Mutating a minibinder against an extensin-like C-terminal domain

The target is the Extensin-like C-terminal domain-containing protein.

Target sequence: MKPWLCAAGVELRDAVTTWYPDRRTTSDGWLGDARHAARKSDHNPDSTGCVRAIDIDSRLDSSEGLSVYLADQIRICAKTDKRISYVIHNGMIASRILNFKWRKYSGFNKHTKHIHVSFTKAGDKDGRAFDIPLLGGKI

Starting binder sequence: MIEELKELLKEVIKSKDFKKEFKKFRRKLTKAFLKEVAENGNNPKIIKEWMELFYEAGKEYKKKLQ

Modelled complex:
Amino acid sequence: MKPWLCAAGVELRDAVTTWYPDRRTTSDGWLGDARHAARKSDHNPDSTGCVRAIDIDSRLDSSEGLSVYLADQIRICAKTDKRISYVIHNGMIASRILNFKWRKYSGFNKHTKHIHVSFTKAGDKDGRAFDIPLLGGKI
Amino acid sequence: MIEELKELLKEVIKSKDFKKEFKKFRRKLTKAFLKEVAENGNNPKIIKEWMELFYEAGKEYKKKLQ
């Protein structure tokens, strides 16, 4: 079985790269490694090989701090886009179960070097553009 | 400030080396936005105005990449 990234994840990652073509990608990710495989993670493929998470490196240009606004805009987008499940950045998580309100993330990894975005099954084959202003989308 | 960036975008659209000039413009746009929020806080109305400029720049960028 060959792992594959959900269409929504491909679209979001591609949109970030299109708008910020010289961004750092060192902390980019999608497919979990052996350590992820030993525990539950959306970076692990499901029974069909589908991976429903991406990591977007937090350095989008030479100026720092833009990732905070991108993560928040992904959160706002998720309120009306059922393809997004949750977002983690800088020790905070916003998830559908709590109406995408920021709350403290209890996990060990603070996600300071990247933004973690998890997707729902609705995004498996739905790669429509996201309405995210920092990626050129409508407000 | 936003008006100055709007005028700069018009010049970037006309430039012979669009990719290079748009990269410079995008960096100026993001720096100016981050400076605004650092100095004046996260006023939702002001942030919306800036995001409208990001949207307009994104439209022009996508047109050139067809």

Nothing here was measured: every structure and every effect on binding is a model's prediction.

N42G in the binder: good idea or bad idea for predicted binding?

Prediction: Neither, as binding holds steady. N42 lies in a binder loop and hydrogen-bonds to target Y69. Glycine has no side chain and keeps no lasting contact there, so the bond appears dispensable in this setting. The starting sequence remains the working design.

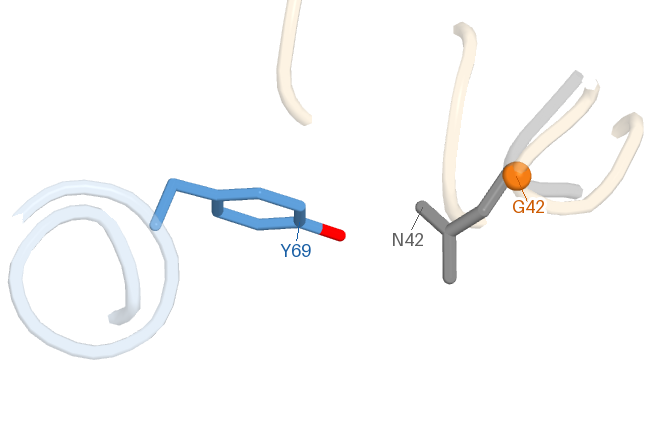
N42G beside target Y69, with the old side chain in gray, the new one in orange and target residues in blue. Here and below, any dashes link polar atoms that lie close in one sampled model; some don't hold up in repeat predictions, and the text doesn't count them.

Consider K48R. Does it raise, lower or preserve predicted binding?

Prediction: It preserves it. In the binder's third helix, lysine and arginine both just graze target I139. Exchanging one long, positive side chain for another probably matters little at the edge of the interface. The mutation is not kept.

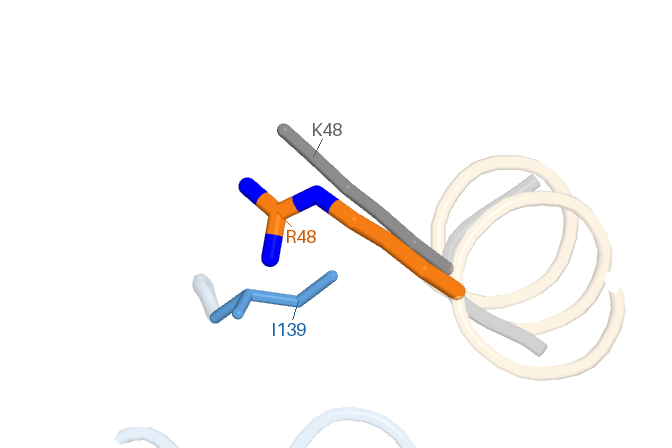
K48R near target I139.

Which direction does modelled binding move with V37T?

Prediction: Nowhere; it stays about flat. V37, in the binder's second helix, rests against target Y69. Threonine has a similar shape, keeps that contact and adds a hydrogen bond to the tyrosine. The bond may only repay the cost of taking a hydroxyl out of water. The working design keeps valine.

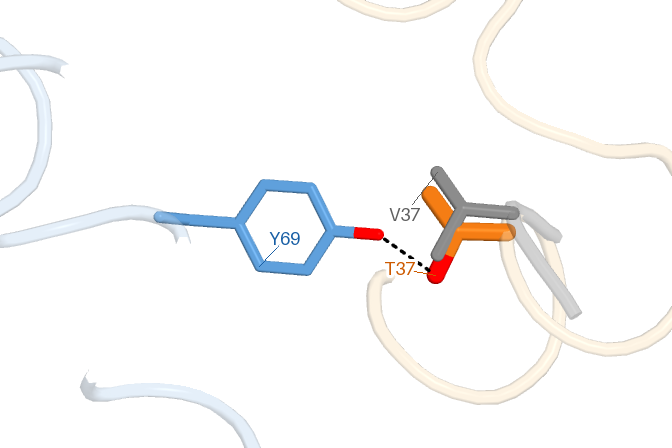
V37T next to target Y69.

Does K23V leave the binder's predicted affinity intact?

Prediction: Yes, affinity is essentially intact. K23, in the second helix, forms a salt bridge with target D22, whereas valine only brushes target P21. Salt bridges exposed to water often contribute little, which may be the case here. K23 stays.

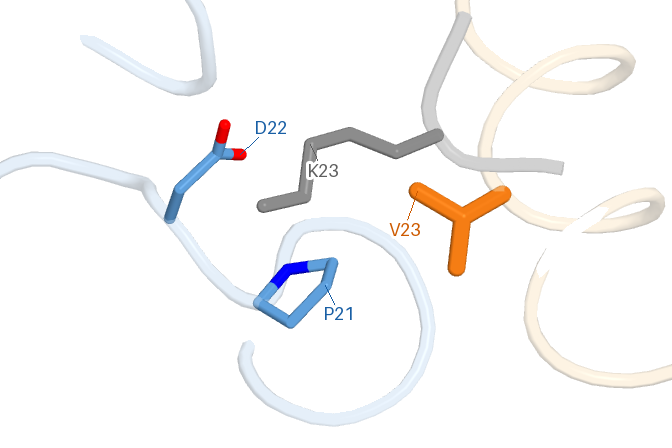
K23V with target P21 and D22.

Is the F33L/M51N/G58A variant expected to hold the target more tightly?

Prediction: Seemingly not; its grip loosens, and the model cannot place it reliably on the target. In the working design, F33 in the second helix leans on target Y69. In the third helix, M51 nestles against target P133, L134 and I139, while G58 skims target W19 and G136. A smaller side chain at 33 or a polar amide at 51 could spoil nonpolar packing, but the mutations come together and none can be singled out. All are dropped.

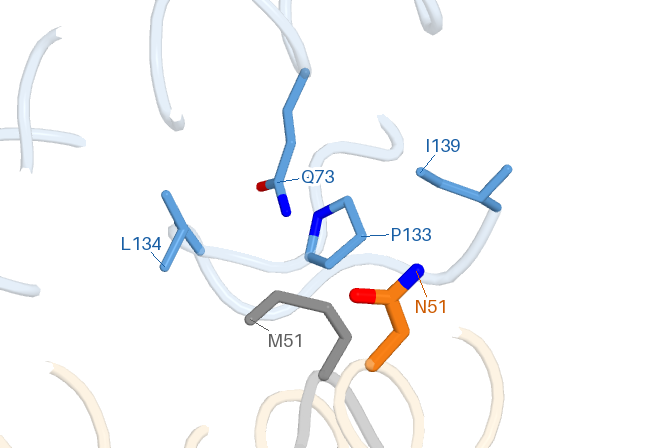
M51N among target Q73, P133, L134 and I139.

T30V: good idea or bad idea for predicted binding?

Prediction: Good idea; affinity rises sharply. T30, in the second helix, hydrogen-bonds to target D61 and touches target L66. Valine replaces the hydroxyl with a methyl, giving up the bond but fitting against both residues. The likely lesson is that this partly enclosed spot beside a leucine suits a nonpolar group better than a hydrogen bond donor. This variant becomes the working design.

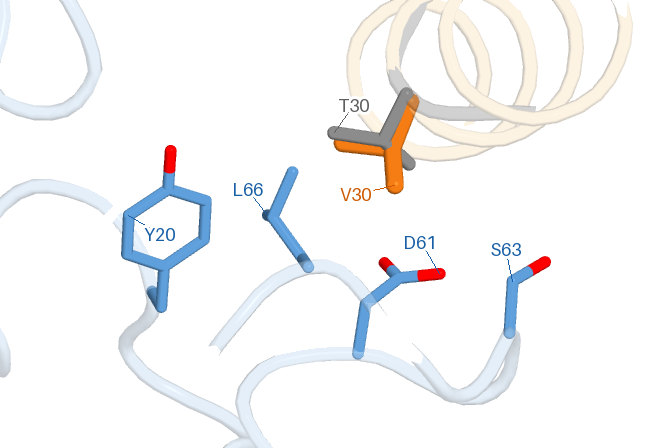
T30V with target Y20, D61, S63 and L66.

Consider M51I. Does it raise, lower or preserve predicted binding?

Prediction: It lowers it greatly, and no reliable complex emerges. Binder M51 reaches the nonpolar patch of target P133, L134 and I139. Isoleucine is also hydrophobic, but it is shorter and branches close to the backbone. The patch seems to need methionine's reach and flexibility, which would also fit the earlier variant containing M51N. Methionine is retained.

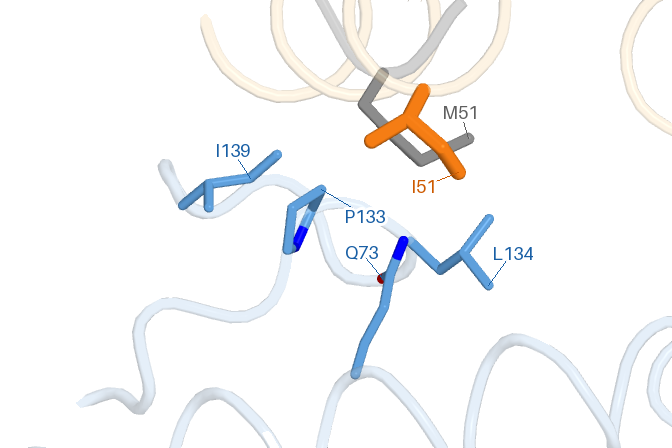
M51I facing target Q73, P133, L134 and I139.

Which direction does modelled binding move with R27K/V30G/A57Y?

Prediction: Steeply downward. Glycine at 30 hardly reaches target D61 and L66, where valine sat snugly. Position 27, in the same helix, trades a glancing contact with target D61 for one with target D22. In the third helix, Y57 lies against target W19, which alanine only grazed. Elsewhere, binder L34 shifts from target S63 to G65, and binder Y61 loses its hydrogen bond to the backbone of target T18.

Given the effect of T30V, emptying position 30 is a plausible cause, especially as glycine also destabilizes helices. This variant does not isolate it, however. The working design is unchanged.

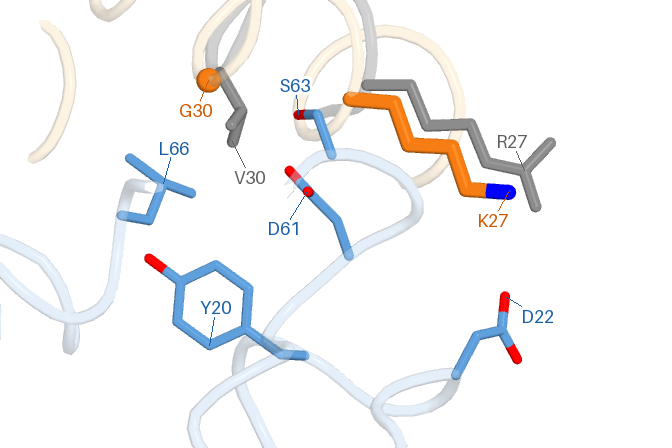
V30G and R27K with target Y20, D22, D61, S63 and L66.

Does L34K leave predicted affinity intact?

Prediction: No, affinity drops heavily, and the binder's position becomes uncertain. L34, in the second helix, sits against target S63, L66 and Y69. Lysine would bring a charge into a largely nonpolar contact, where shedding its water is probably costly. The mutation is discarded.

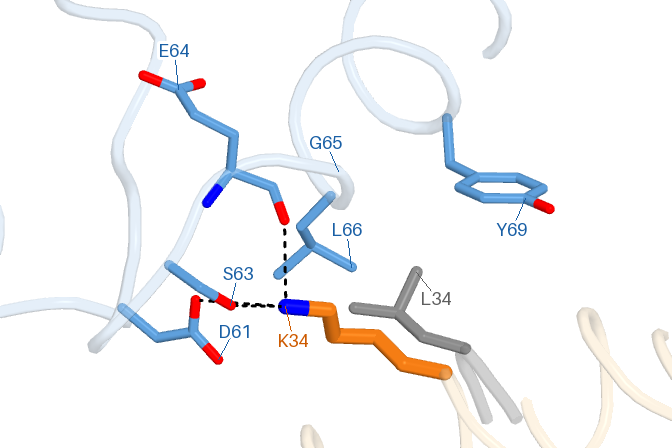
L34K near target S63, E64, G65, L66 and Y69.

Is the L34Q variant expected to hold the target more tightly?

Prediction: Seemingly not; its grip loosens greatly, again without a dependable bound structure. Glutamine is neutral and not much larger than leucine, so charge alone is unlikely to explain the lysine result. The surface formed by target L66 and Y69 appears to reject polar groups at binder position 34. Leucine stays.

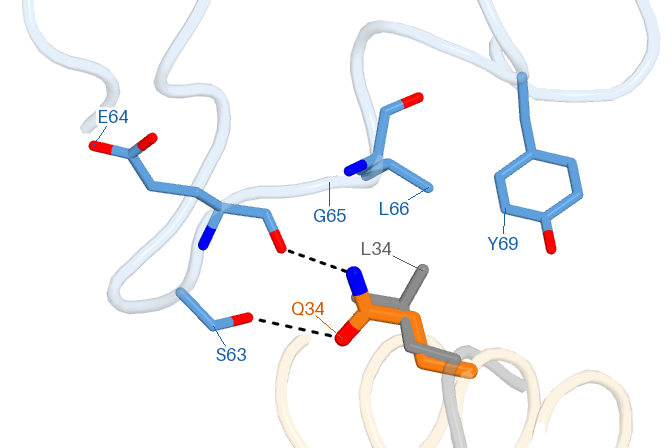
L34Q near target S63, E64, G65, L66 and Y69.

F33H/L34Y/G58T: good idea or bad idea for predicted binding?

Prediction: Bad idea; binding drops sharply, and the model settles on no convincing arrangement. In the working design, binder F33 and L34 both cover target L66 and Y69. Histidine is smaller and more polar than phenylalanine, and tyrosine is bulkier than leucine and carries a hydroxyl. Threonine adds a branched side chain where G58 skims target W19 and G136. Any of these could contribute, and none is carried forward.

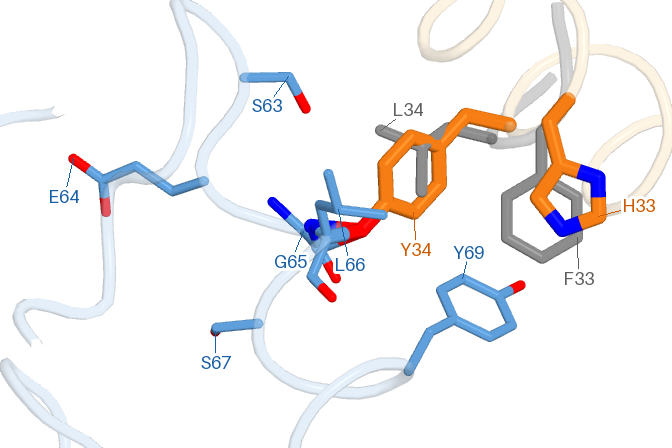
L34Y and F33H with target S63, G65, L66 and Y69.

Consider G41N. Does it raise, lower or preserve predicted binding?

Prediction: It raises it. Position 41 lies in the loop between the binder's second and third helices, and neither residue makes a persistent contact with the target. Elsewhere, binder I47 gains contact with target Y69, and binder E52 with target I139. Asparagine might steady the turn and help seat the third helix, though the contacts do not establish this. G41N joins T30V in the working design.

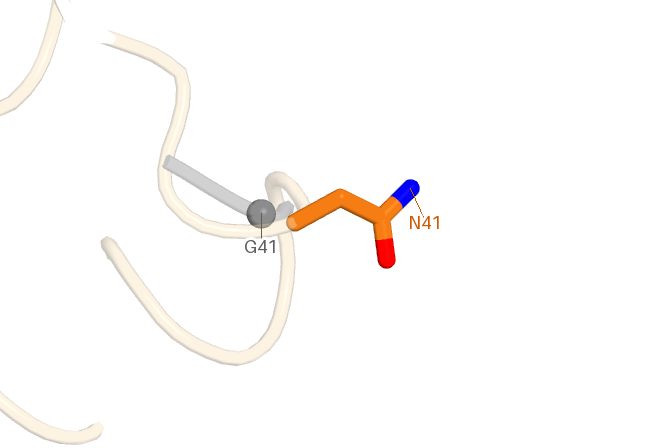
G41N, with no target residue close enough to be drawn.

Which direction does modelled binding move with L5M/N42G/E52Q?

Prediction: Downward. Position 5, in the first helix, stays clear of the target either way. Binder N42 now both hydrogen-bonds to target Y69 and rests against it, and glycine gives up both interactions. Q52 only brushes target I139, where E52 made fuller contact. N42G was neutral alone, but that was before the neighboring G41N, so the loss could come from the altered loop, the other mutations or their combination. The variant is set aside.

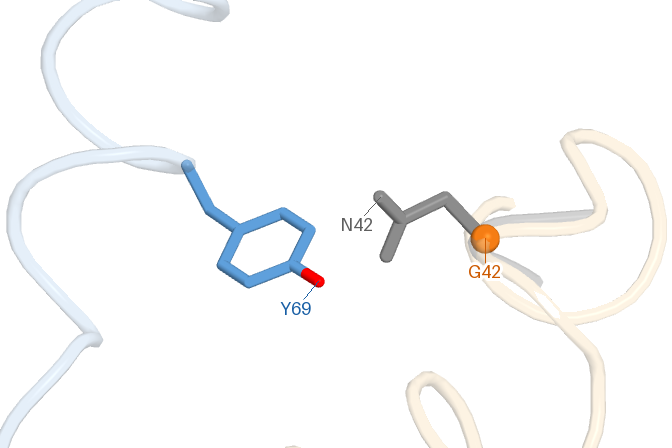
N42G beside target Y69.

Does R26A leave predicted affinity intact?

Prediction: No, affinity falls a long way, and the complex is no longer modelled with confidence. R26, in the second helix, hydrogen-bonds to the backbone of target W19 and lies along target W19, Y20 and P21. Alanine can supply neither the bond nor the reach, suggesting that arginine anchors this end of the interface. R26 remains.

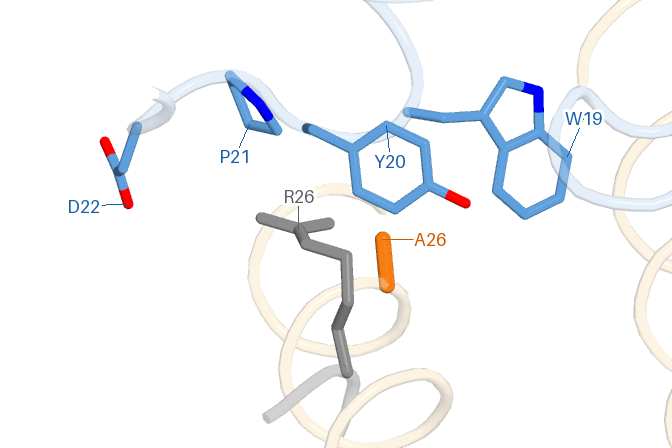
R26A with target W19, Y20, P21 and D22.

Is the R26K variant expected to hold the target more tightly?

Prediction: Seemingly not; its grip loosens, though less than with alanine. Lysine keeps the positive charge, the backbone hydrogen bond and the contacts with target W19 and Y20, but loses target P21. Arginine's broad, flat guanidinium group probably covers this loop better than a slender amine does. The working design keeps arginine.

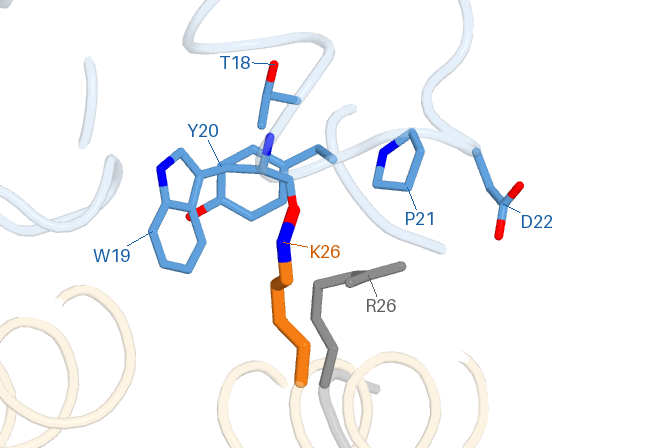
R26K with target T18, W19, Y20, P21 and D22.

D17N/V37A/G58Q: good idea or bad idea for predicted binding?

Prediction: Good idea; affinity rises. Binder G58 only skimmed target W19, whereas glutamine lies against target W19 and G136 and hydrogen-bonds to the backbone of target L134 and G136. A37 still touches target Y69, and loop position 17 stays away from the target. Binder L34 adds contact with target G65. In exchange, binder R26 no longer lies against target W19, and binder Y61 loses its contact and hydrogen bond with target T18.

Q58 is the likeliest source of the gain, since a long amide can fill a gap and pair with exposed backbone, but it is never tested alone. The shorter alanine and threonine also came with other mutations, so their effects are unresolved. All three mutations enter the working design.

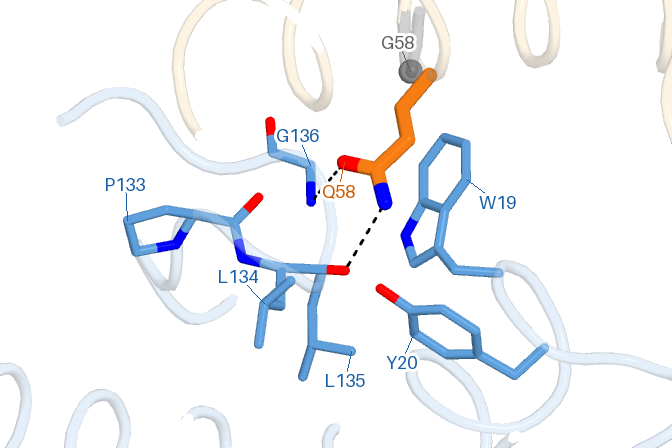
G58Q with target W19, P133, L134, L135 and G136.

Consider K62R. Does it raise, lower or preserve predicted binding?

Prediction: It preserves it. Near the end of the third helix, binder K62 grazes target W19, while arginine grazes target L135 and G136. One marginal contact seems simply to replace another. The mutation is not adopted.

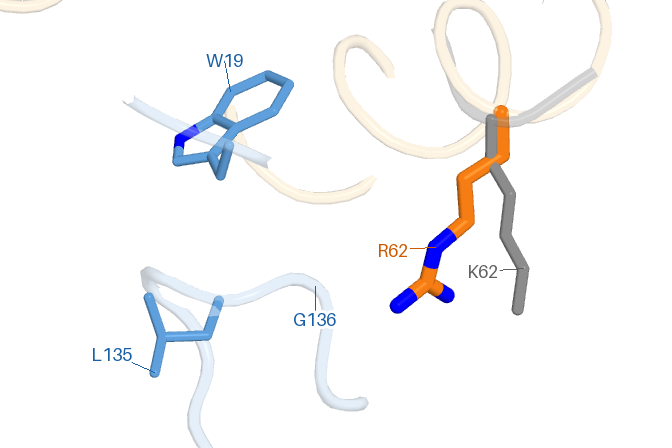
K62R near target W19, L135 and G136.

Which direction does modelled binding move with F33A?

Prediction: Far downward, with no trustworthy placement on the target. The ring of binder F33 spans target L66 and Y69, and alanine would leave much of that surface uncovered. This single mutation suggests that the position needs a large nonpolar side chain, consistent with the variants containing F33L and F33H. Phenylalanine stays.

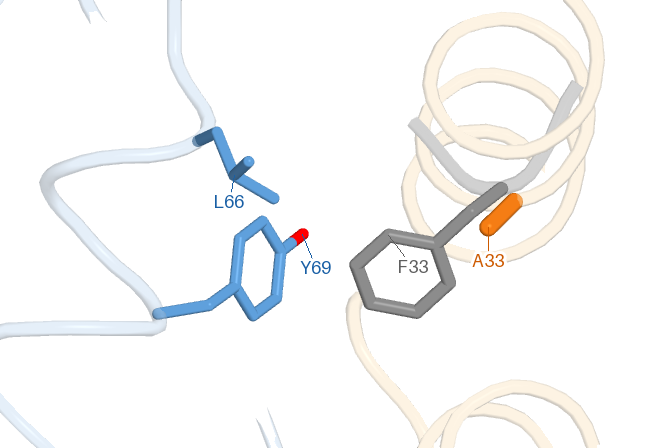
F33A with target L66 and Y69, the variant laid onto the earlier design's pose.

The best design overall carries D17N/T30V/V37A/G41N/G58Q. It is predicted to bind far better than the starting design, and its interface is modelled with confidence.

Final binder sequence: MIEELKELLKEVIKSKNFKKEFKKFRRKLVKAFLKEAAENNNNPKIIKEWMELFYEAQKEYKKKLQ

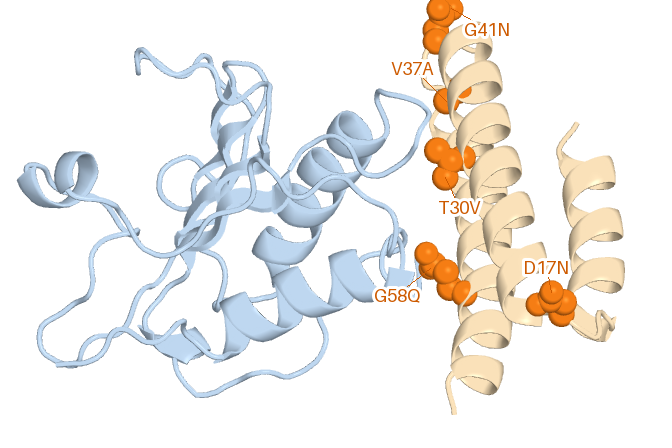
The final complex, with the target in pale blue, the binder in pale orange and side chains that differ from the start as orange spheres.

The predictions favor a binder that covers target L66 and Y69 with nonpolar side chains from its second helix: valine at 30, phenylalanine at 33 and leucine at 34. On either side, they favor arginine at 26 against target W19 to P21, and a flexible methionine at 51 against target P133, L134 and I139. Glutamine at 58, bonding to the backbone of target L134 and G136, looks useful, though its individual contribution is uncertain. Asparagine at 41 appears to help indirectly. Binder positions 23, 37, 48 and 62 seem to tolerate the substitutions tried.

The predictions argue against polar or charged groups at 34, a hydroxyl at 30, a smaller side chain at 26 or 33, and early branching at 51. At this site, they generally reward a close nonpolar fit more than an added side-chain hydrogen bond or a salt bridge at the edge.